The binder covers a patch of Thermoflexus peroxiredoxin made mostly of loops, where a tryptophan and a phenylalanine lie among exposed backbone groups, with charged residues around the rim.

Target sequence: MRKAGTVLTLGLFLLMACQRGTANPTGPTMATPITMGLTTGIPAPEFELERLDGGTVRLRDLQGKVVLLNFWASWCVPCREEMPLLASIYRDYHAQGLEILGINLTSQDDFGEVRKFVEEFDPPFPILLDPNGRAERDYRIFGVPTTVFITREGIVHRVKVGILKGREDVEQTIRPLLGLR

Starting binder, a 64-residue minibinder with two helices: DDLYDTDFYQLLYYYAYGYRRLKNSRRYRNDRRYRRYKRRRRRQYLRWYRRTLRVYRQYLRQRQ

Computed backbone of the complex, before any changes:
């Protein structure tokens, strides 16, 4: 249910007093709406990012796969805590068409700490670097971790800001996208 | 649509906690490299706290 704080007005003080306990007659500011984070239902922003272990990954080369983008930083405790879950999901679903890419917010991180983090967790999925912050900006990242779920057709299906809630929550999203029961 | 008050609270809590522990830390305070690391990390926590808080305020306004 929506309310309104909306507008505007224009109206007479008396009208507003009678109806809304006087919502103030100046109304809320009519600023341009600000989109919070990444909008679902749009094509996922394209990227070409270098892997920590060499080579590059372009999102377009993953057409046909369900893709999870996990945005993380080495200093992010919840990011560390969810890595085992992501590794488990990757191992179980990769052969069925799931790709997971761990995108490090490199412009917000210390590369030595990034390497130590990856050495400690040894994730089974690629770790990508974003040194100029372009993927961070294009995906409108405002908190870490953030996981973006992308359909086989390259459409943003779900954006989870904060730590993943658990295996069942992830599976409820990815299994239908993979065509599984 | 997968964005709730609790998600904002978790992020804000984490960043504030990290900042506060580093600000109050006296470990290795004579080590120049550690002091530089500590200052950098505190700035990161503050930056992300402010970014997340700004988005949370926008979220609250849009719910009205």
């Amino acid at each position: 249910m929506r309310k309104a704080g909306t507008v505007l007005t224009l109206g007479l003080f008396l009208l507003m007093a009678c109806q809304r306990g006087t919502a103030n007659p100046t109304g809320p500011t009519m600023a341009t709406p600000i989109t919070m984070g990444l909008t679902t239902g749009i094509p996922a922003p394209e990227f070409e990012l270098e892997r920590l272990d060499g080579g590059t990954v372009r999102l377009r080369d993953l057409q046909g796969k369900v893709v999870l983008l996990n945005f993380w930083a080495s200093w992010c405790v919840p990011c560390r805590e969810e890595m085992p879950l992501l590794a488990s999901i990757y191992r179980d679903y990769h052969a069925q068409g799931l790709e997971i890419l761990g995108i490090n917010l490199t412009s917000q991180d210390d590369f030595g700490e990034v390497r130590k983090f990856v050495e400690e967790f040894d994730p089974p999925f690629p770790i990508l670097l974003d040194p100029n912050g372009r993927a961070e900006r294009d995906y409108r990242i405002f908190g870490v971790p953030t996981t973006v779920f992308i359909t086989r057709e390259g459409i943003v299906h779900r954006v989870k800001v904060g730590i993943l809630k658990g295996r069942e929550d992830v599976e409820q999203t990815i299994r239908p996208l993979l065509g599984l029961r | 649509d997968d964005l709730y008050d609790t998600d904002f609270y978790q992020l804000l809590y984490y960043y504030a906690y990290g900042y506060r522990r580093l600000k109050n830390s006296r470990r290795y305070r004579n080590d120049r490299r550690y002091r530089r690391y500590k200052r950098r990390r505190r700035r990161q926590y503050l930056r992300w706290y402010r970014r997340t808080l700004r988005v949370y305020r926008q979220y609250l306004r849009q719910r009205q």

Nothing here has been measured: structures and outcomes alike are computed predictions.

Binder Trp48 initially lies against target Trp75, Leu105, Gln108 and the Ile141–Gly143 loop. Mutated residues always belong to the binder, and their contact partners to the target.

## Mutant 1

Tyr14Gln, Gln44Tyr and Gln62Arg replace a ring resting on target Val77 and Pro78, and glutamines hydrogen-bonded to the backbones of Gln108 and Ile34. Predicted affinity decreases sharply from the start. No reliable pose emerges, and the three effects cannot be separated.

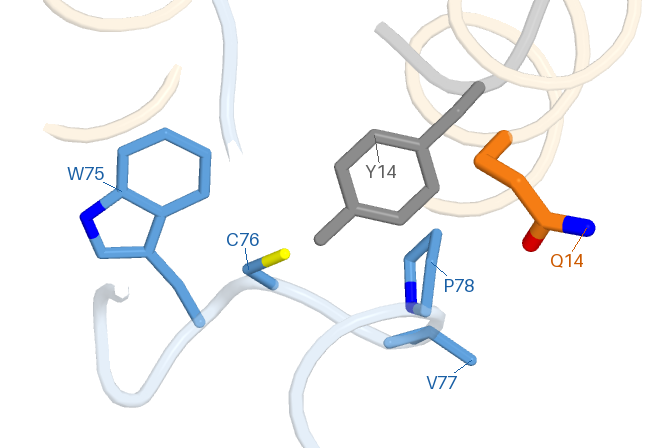
Tyr14Gln overlaid on the earlier pose near target Val77 and Pro78, with the old side chain gray, the new orange and target residues blue. In every panel, a dashed line is a polar contact in that particular model; the text follows the consensus of the predictions, so the two can differ.

## Mutant 2

Asp2Leu, Arg47Thr and Gln62Leu alter a salt bridge to target Arg158 and hydrogen bonds to Gln108 and the Ile34 backbone. The mutant underperforms badly in silico. Its placement is uncertain, perhaps because several polar anchors go at once.

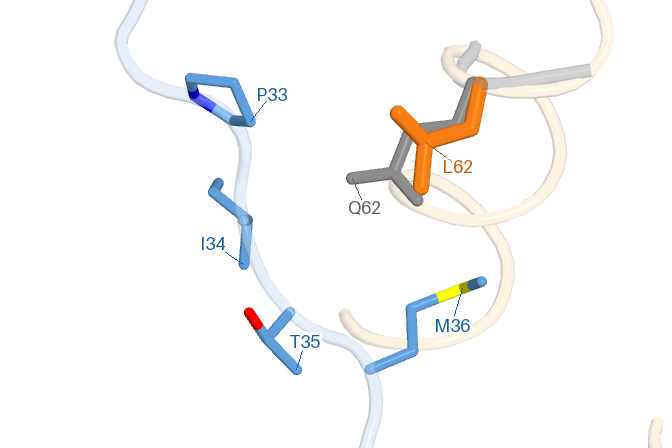
Gln62Leu overlaid on the earlier pose near target Ile34 and Met36.

## Mutant 3

Tyr14Thr shortens the side chain on target Val77 and Pro78, while Gln64Asp changes the unengaged terminus. A large decrease in predicted affinity follows, with no dependable pose. Threonine, short and branched, may reach poorly and weaken the first helix.

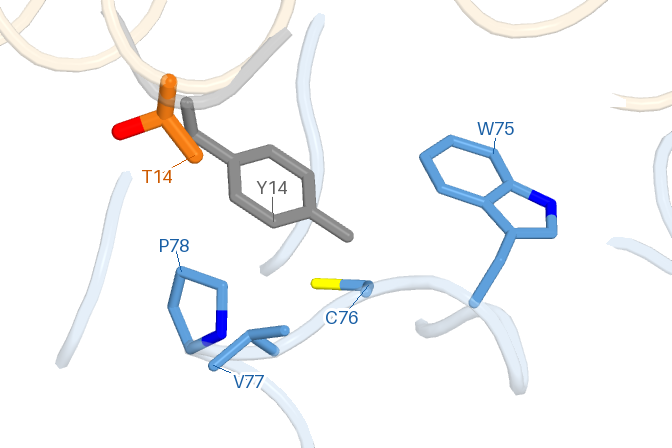
Tyr14Thr overlaid on the earlier pose near target Val77 and Pro78.

## Mutant 4

Tyr9Leu changes a residue with no lasting contact, and Gln44Ile replaces a hydrogen bond to the target's Gln108 backbone. Predicted affinity increases greatly, making this the current lead.

Binder Ile44 rests against target Trp75, and the pose shifts, taking binder Asp2 from Arg158 to Thr40. Covering the indole with a hydrophobic side chain is the likely benefit, although Tyr9Leu may contribute.

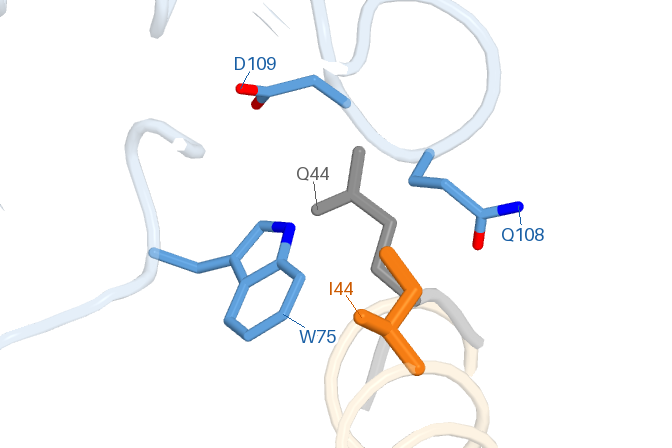
Gln44Ile beside target Trp75, Gln108 and Asp109.

## Mutant 5

Asp2Asn and Leu3Arg change residues touching target Thr39 and Thr40, and Phe142, respectively; Arg61Met changes one without a partner. This underperforms the current lead in silico. None of the new residues holds a contact, and binder Asp5 loses its salt bridges to Arg158 and Lys160, suggesting a loosened N-terminus.

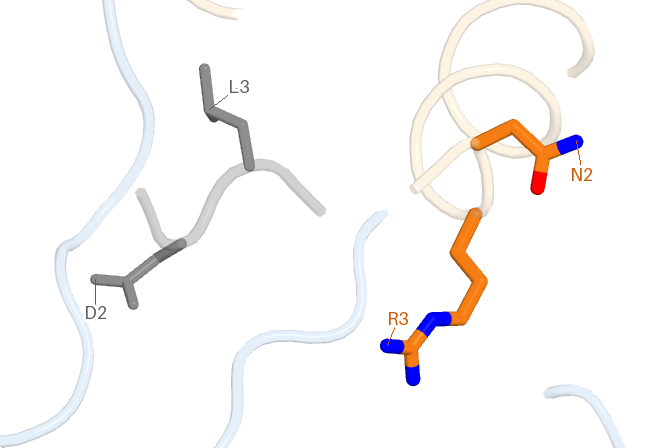
Asp2Asn and Leu3Arg, with the old binder overlaid on the new pose.

## Mutant 6

Asp2Ser alters the contact with target Thr39 and Thr40, Trp48Ser removes the ring between Trp75 and the Ile141–Val144 loop, and Gln64Trp enlarges the free terminus. Predicted affinity decreases steeply, and the pose is unresolved. Serine probably cannot fill the space the indole leaves.

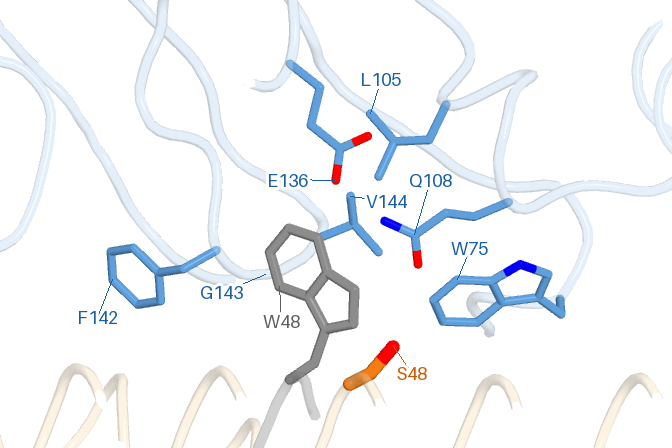
Trp48Ser among target Trp75, Leu105, Gln108 and Phe142.

## Mutant 7

Arg41Val and Ile44Leu change two neighbors of target Trp75, and Gln62Thr a residue grazing Met36. In silico, the combination falls far short, without a trustworthy pose. Trp75 may need a particular shape around it as well as hydrophobicity.

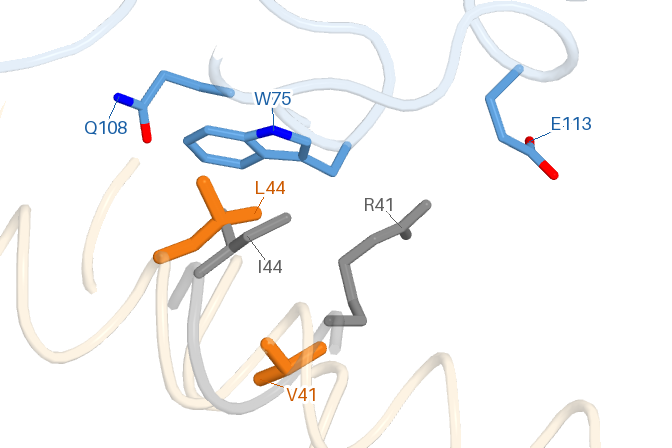
Ile44Leu and Arg41Val overlaid on the earlier pose near target Trp75, Gln108 and Glu113.

## Mutant 8

Tyr14Met replaces the ring on target Pro78, and Tyr49Phe trims a residue with no steady partner. Predicted affinity is essentially unchanged, so neither is kept. In a shifted pose, methionine still covers Pro78, apparently an adequate substitute here.

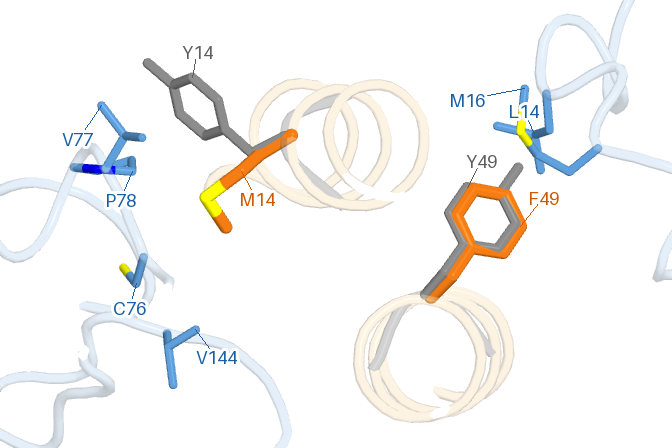
Tyr14Met and Tyr49Phe with target Val77 and Pro78, the old binder overlaid on the new pose.

## Mutant 9

Asp5Glu lengthens a residue bonded to target Arg158, Lys160 and the Val161 backbone; Tyr14Glu puts a charge at the Pro78 contact. The mutant performs about as well in silico, and the current lead stays. Binder Glu14 retains Pro78, while Glu5 disengages. The shifted pose returns binder Asp2 to Arg158, which may compensate.

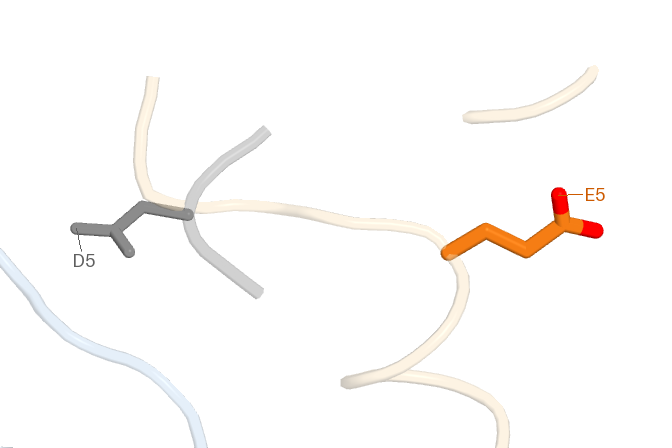
Asp5Glu, with the old binder overlaid on the new pose.

## Mutant 10

Arg40Pro replaces a residue brushing target Asp110, and Arg61Glu reverses a charge outside the interface. Predicted affinity decreases. Neither new residue engages the target and the pose moves, possibly because proline distorts the second helix.

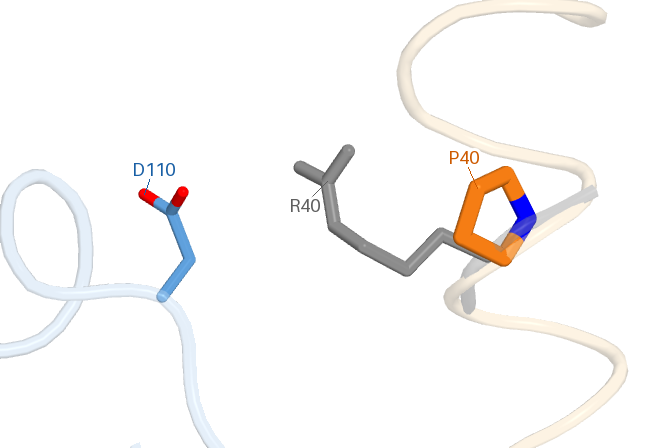
Arg40Pro near target Asp110.

## Mutant 11

Asp5Glu again changes the partner of target Arg158, Lys160 and Val161, now with Tyr14Gln at Pro78 and Ser25Asp at an unengaged loop position. The mutant outperforms the current lead in silico, and all three mutations carry forward.

Binder Gln14 touches target Cys76 and Pro78 and hydrogen-bonds to the Val144 backbone. As the pose shifts, binder Glu5 lets go, Asp2 pairs with Arg158, Leu11 meets Gly143 and Val55 meets Met36. Comparison with mutant 9 suggests that a neutral amide suits this backbone, though Ser25Asp also differs. Mutant 1 shows that Gln14 does not suffice in every setting.

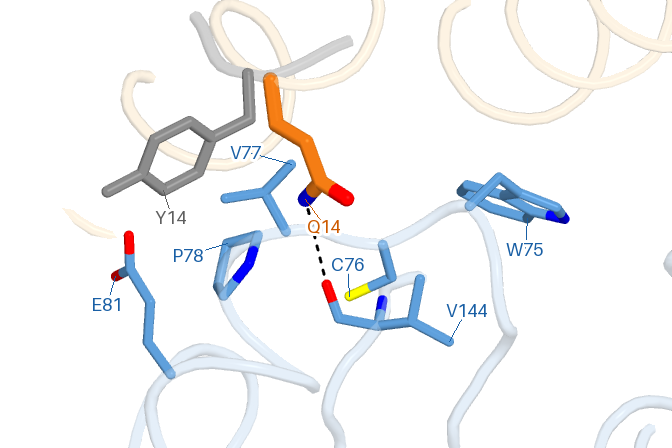
Tyr14Gln beside target Cys76, Pro78 and Val144.

## Mutant 12

Leu3Arg changes the contact with target Phe142 and Val161, and Gln14Met that with Cys76, Pro78 and Val144. Arg51Pro replaces a residue holding Glu136, Ile141 and Phe142. Predicted affinity decreases greatly, leaving no credible pose. Proline probably costs both a salt bridge and helical regularity.

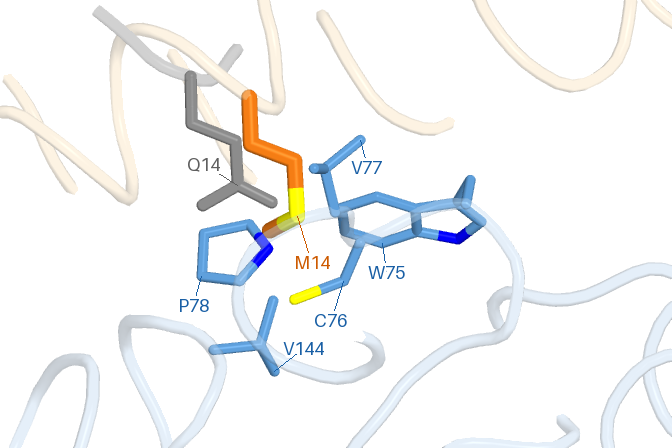
Gln14Met overlaid on the earlier pose near target Cys76, Pro78 and Val144.

## Mutant 13

Gln14Met removes the amide bonded to target Val144, Tyr37Trp enlarges a residue skimming Asp110 and Glu113, and Tyr49Phe changes an unengaged one. The result underperforms by a wide margin in silico.

Binder Trp37 reaches Trp75, but the pose shifts, Met14 disengages and binder Tyr15 also loses its Val144 bond. Since mutant 8 tolerates Met14 and Phe49, Trp37 or the changed background may be responsible.

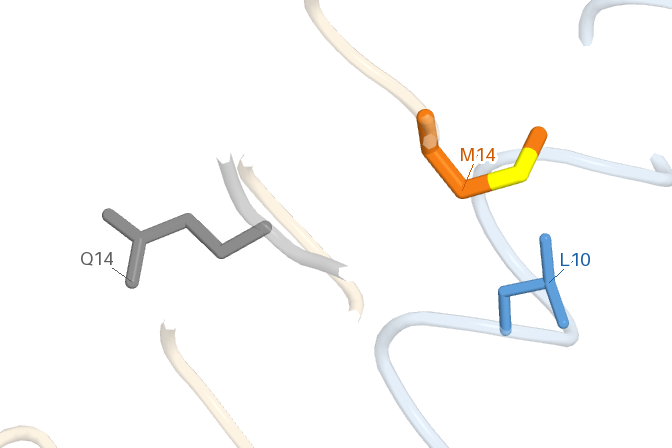
Gln14Met near target Leu10, with the old binder overlaid on the new pose.

## Mutant 14

Gln14Trp and Thr52Ile replace residues hydrogen-bonded to the target backbone at Val144 and Phe142; Arg57Trp changes one with no stable contact. Here predicted affinity decreases. Binder Trp14 lies on Val77 and Pro78, and Ile52 on Phe142, but this packing seemingly does not repay the lost bonds.

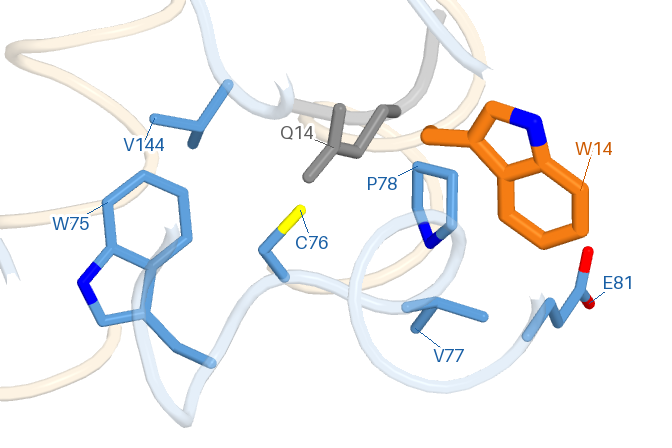
Gln14Trp beside target Val77, Pro78 and Val144.

## Mutant 15

Asp7Val removes a salt bridge to target Lys160, and Gly18Glu adds a side chain where there is no contact. The pair heavily underperforms in silico. Binder Val7 meets Val161 and Glu18 grazes Val77, while binder Asp2, Leu3 and Gln14 lose their holds on Arg158, Phe142 and Val144. Either mutation might unsettle the first helix's fit.

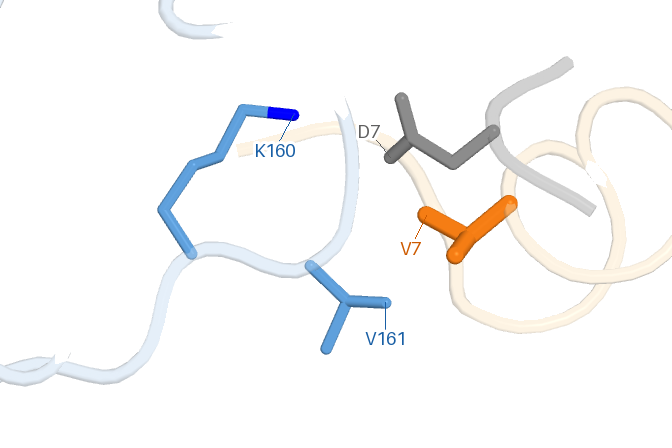
Asp7Val beside target Lys160 and Val161.

## Mutant 16

Tyr15Glu replaces a residue that covers target Trp75 and bonds to the Val144 backbone; Arg51Val replaces the partner of Glu136, Ile141 and Phe142. Predicted affinity decreases markedly, and the binder cannot be placed reliably. Both original residues combine packing with polar bonds, which the shorter replacements probably cannot reproduce.

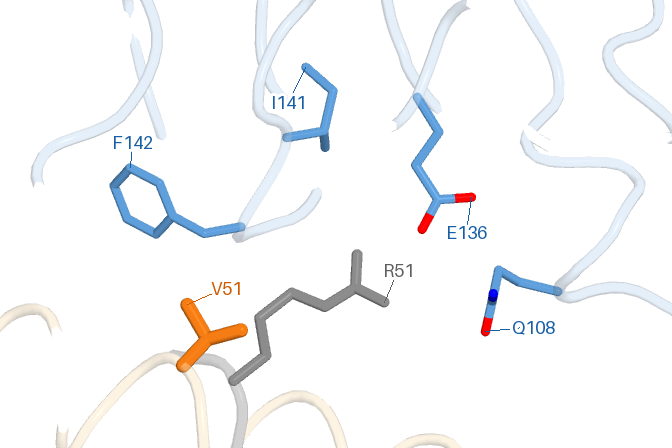
Arg51Val overlaid on the earlier pose near target Glu136, Ile141 and Phe142.

## Mutant 17

Leu3Arg changes the contact with target Phe142 and Val161, Tyr37Gly removes a ring skimming Asp110 and Glu113, and Arg57Lys alters an unpaired residue. The mutant underperforms in silico. In a shifted pose, binder Arg3 only brushes Arg158, which loses its bridge to Asp2. Lost hydrophobic packing, charge repulsion and glycine's flexibility could all contribute.

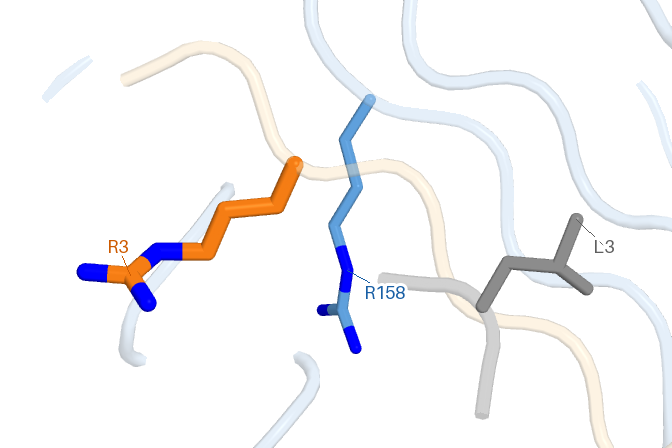
Leu3Arg near target Arg158, with the old binder overlaid on the new pose.

## The resulting design

Mutant 11 is best overall, with predicted affinity far above the start. It carries Asp5Glu, Tyr9Leu, Tyr14Gln, Ser25Asp and Gln44Ile.

Final sequence: DDLYETDFLQLLYQYAYGYRRLKNDRRYRNDRRYRRYKRRRRRIYLRWYRRTLRVYRQYLRQRQ

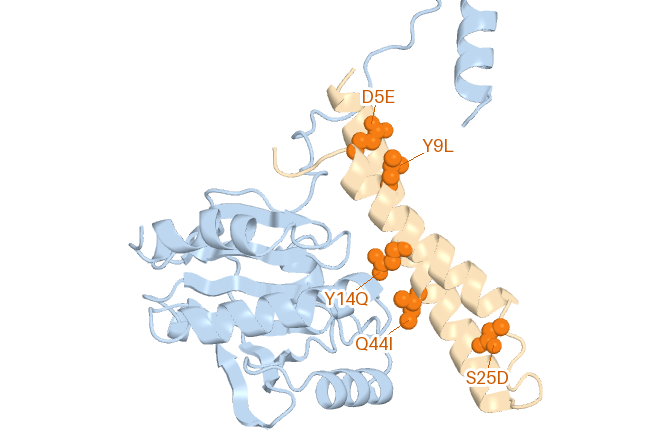
The final complex, with the target pale blue, the binder pale orange and mutated side chains as orange spheres.

## What the predictions favor

Every mutant combines mutations, so preferences at single positions are inferences. The predictions favor a large aromatic at binder position 48, with binder Tyr15, Arg41, Tyr45 and a hydrophobic Ile44 surrounding target Trp75. Target Phe142 suits nonpolar partners at positions 3, 8 and 55.

They also favor side chains that bond to the target's backbone: binder Gln14 and Tyr15 to Val144, and Thr52 to Phe142. Position 14 tolerates some variety while it keeps touching Pro78. At the rim, binder Asp2, Asp7 and Arg51 complement target Arg158, Lys160 and Glu136.

The predictions argue against proline in the second helix, arginine at position 3, shrinking binder Trp48, and trading these hydrogen bonds and salt bridges for hydrophobic bulk.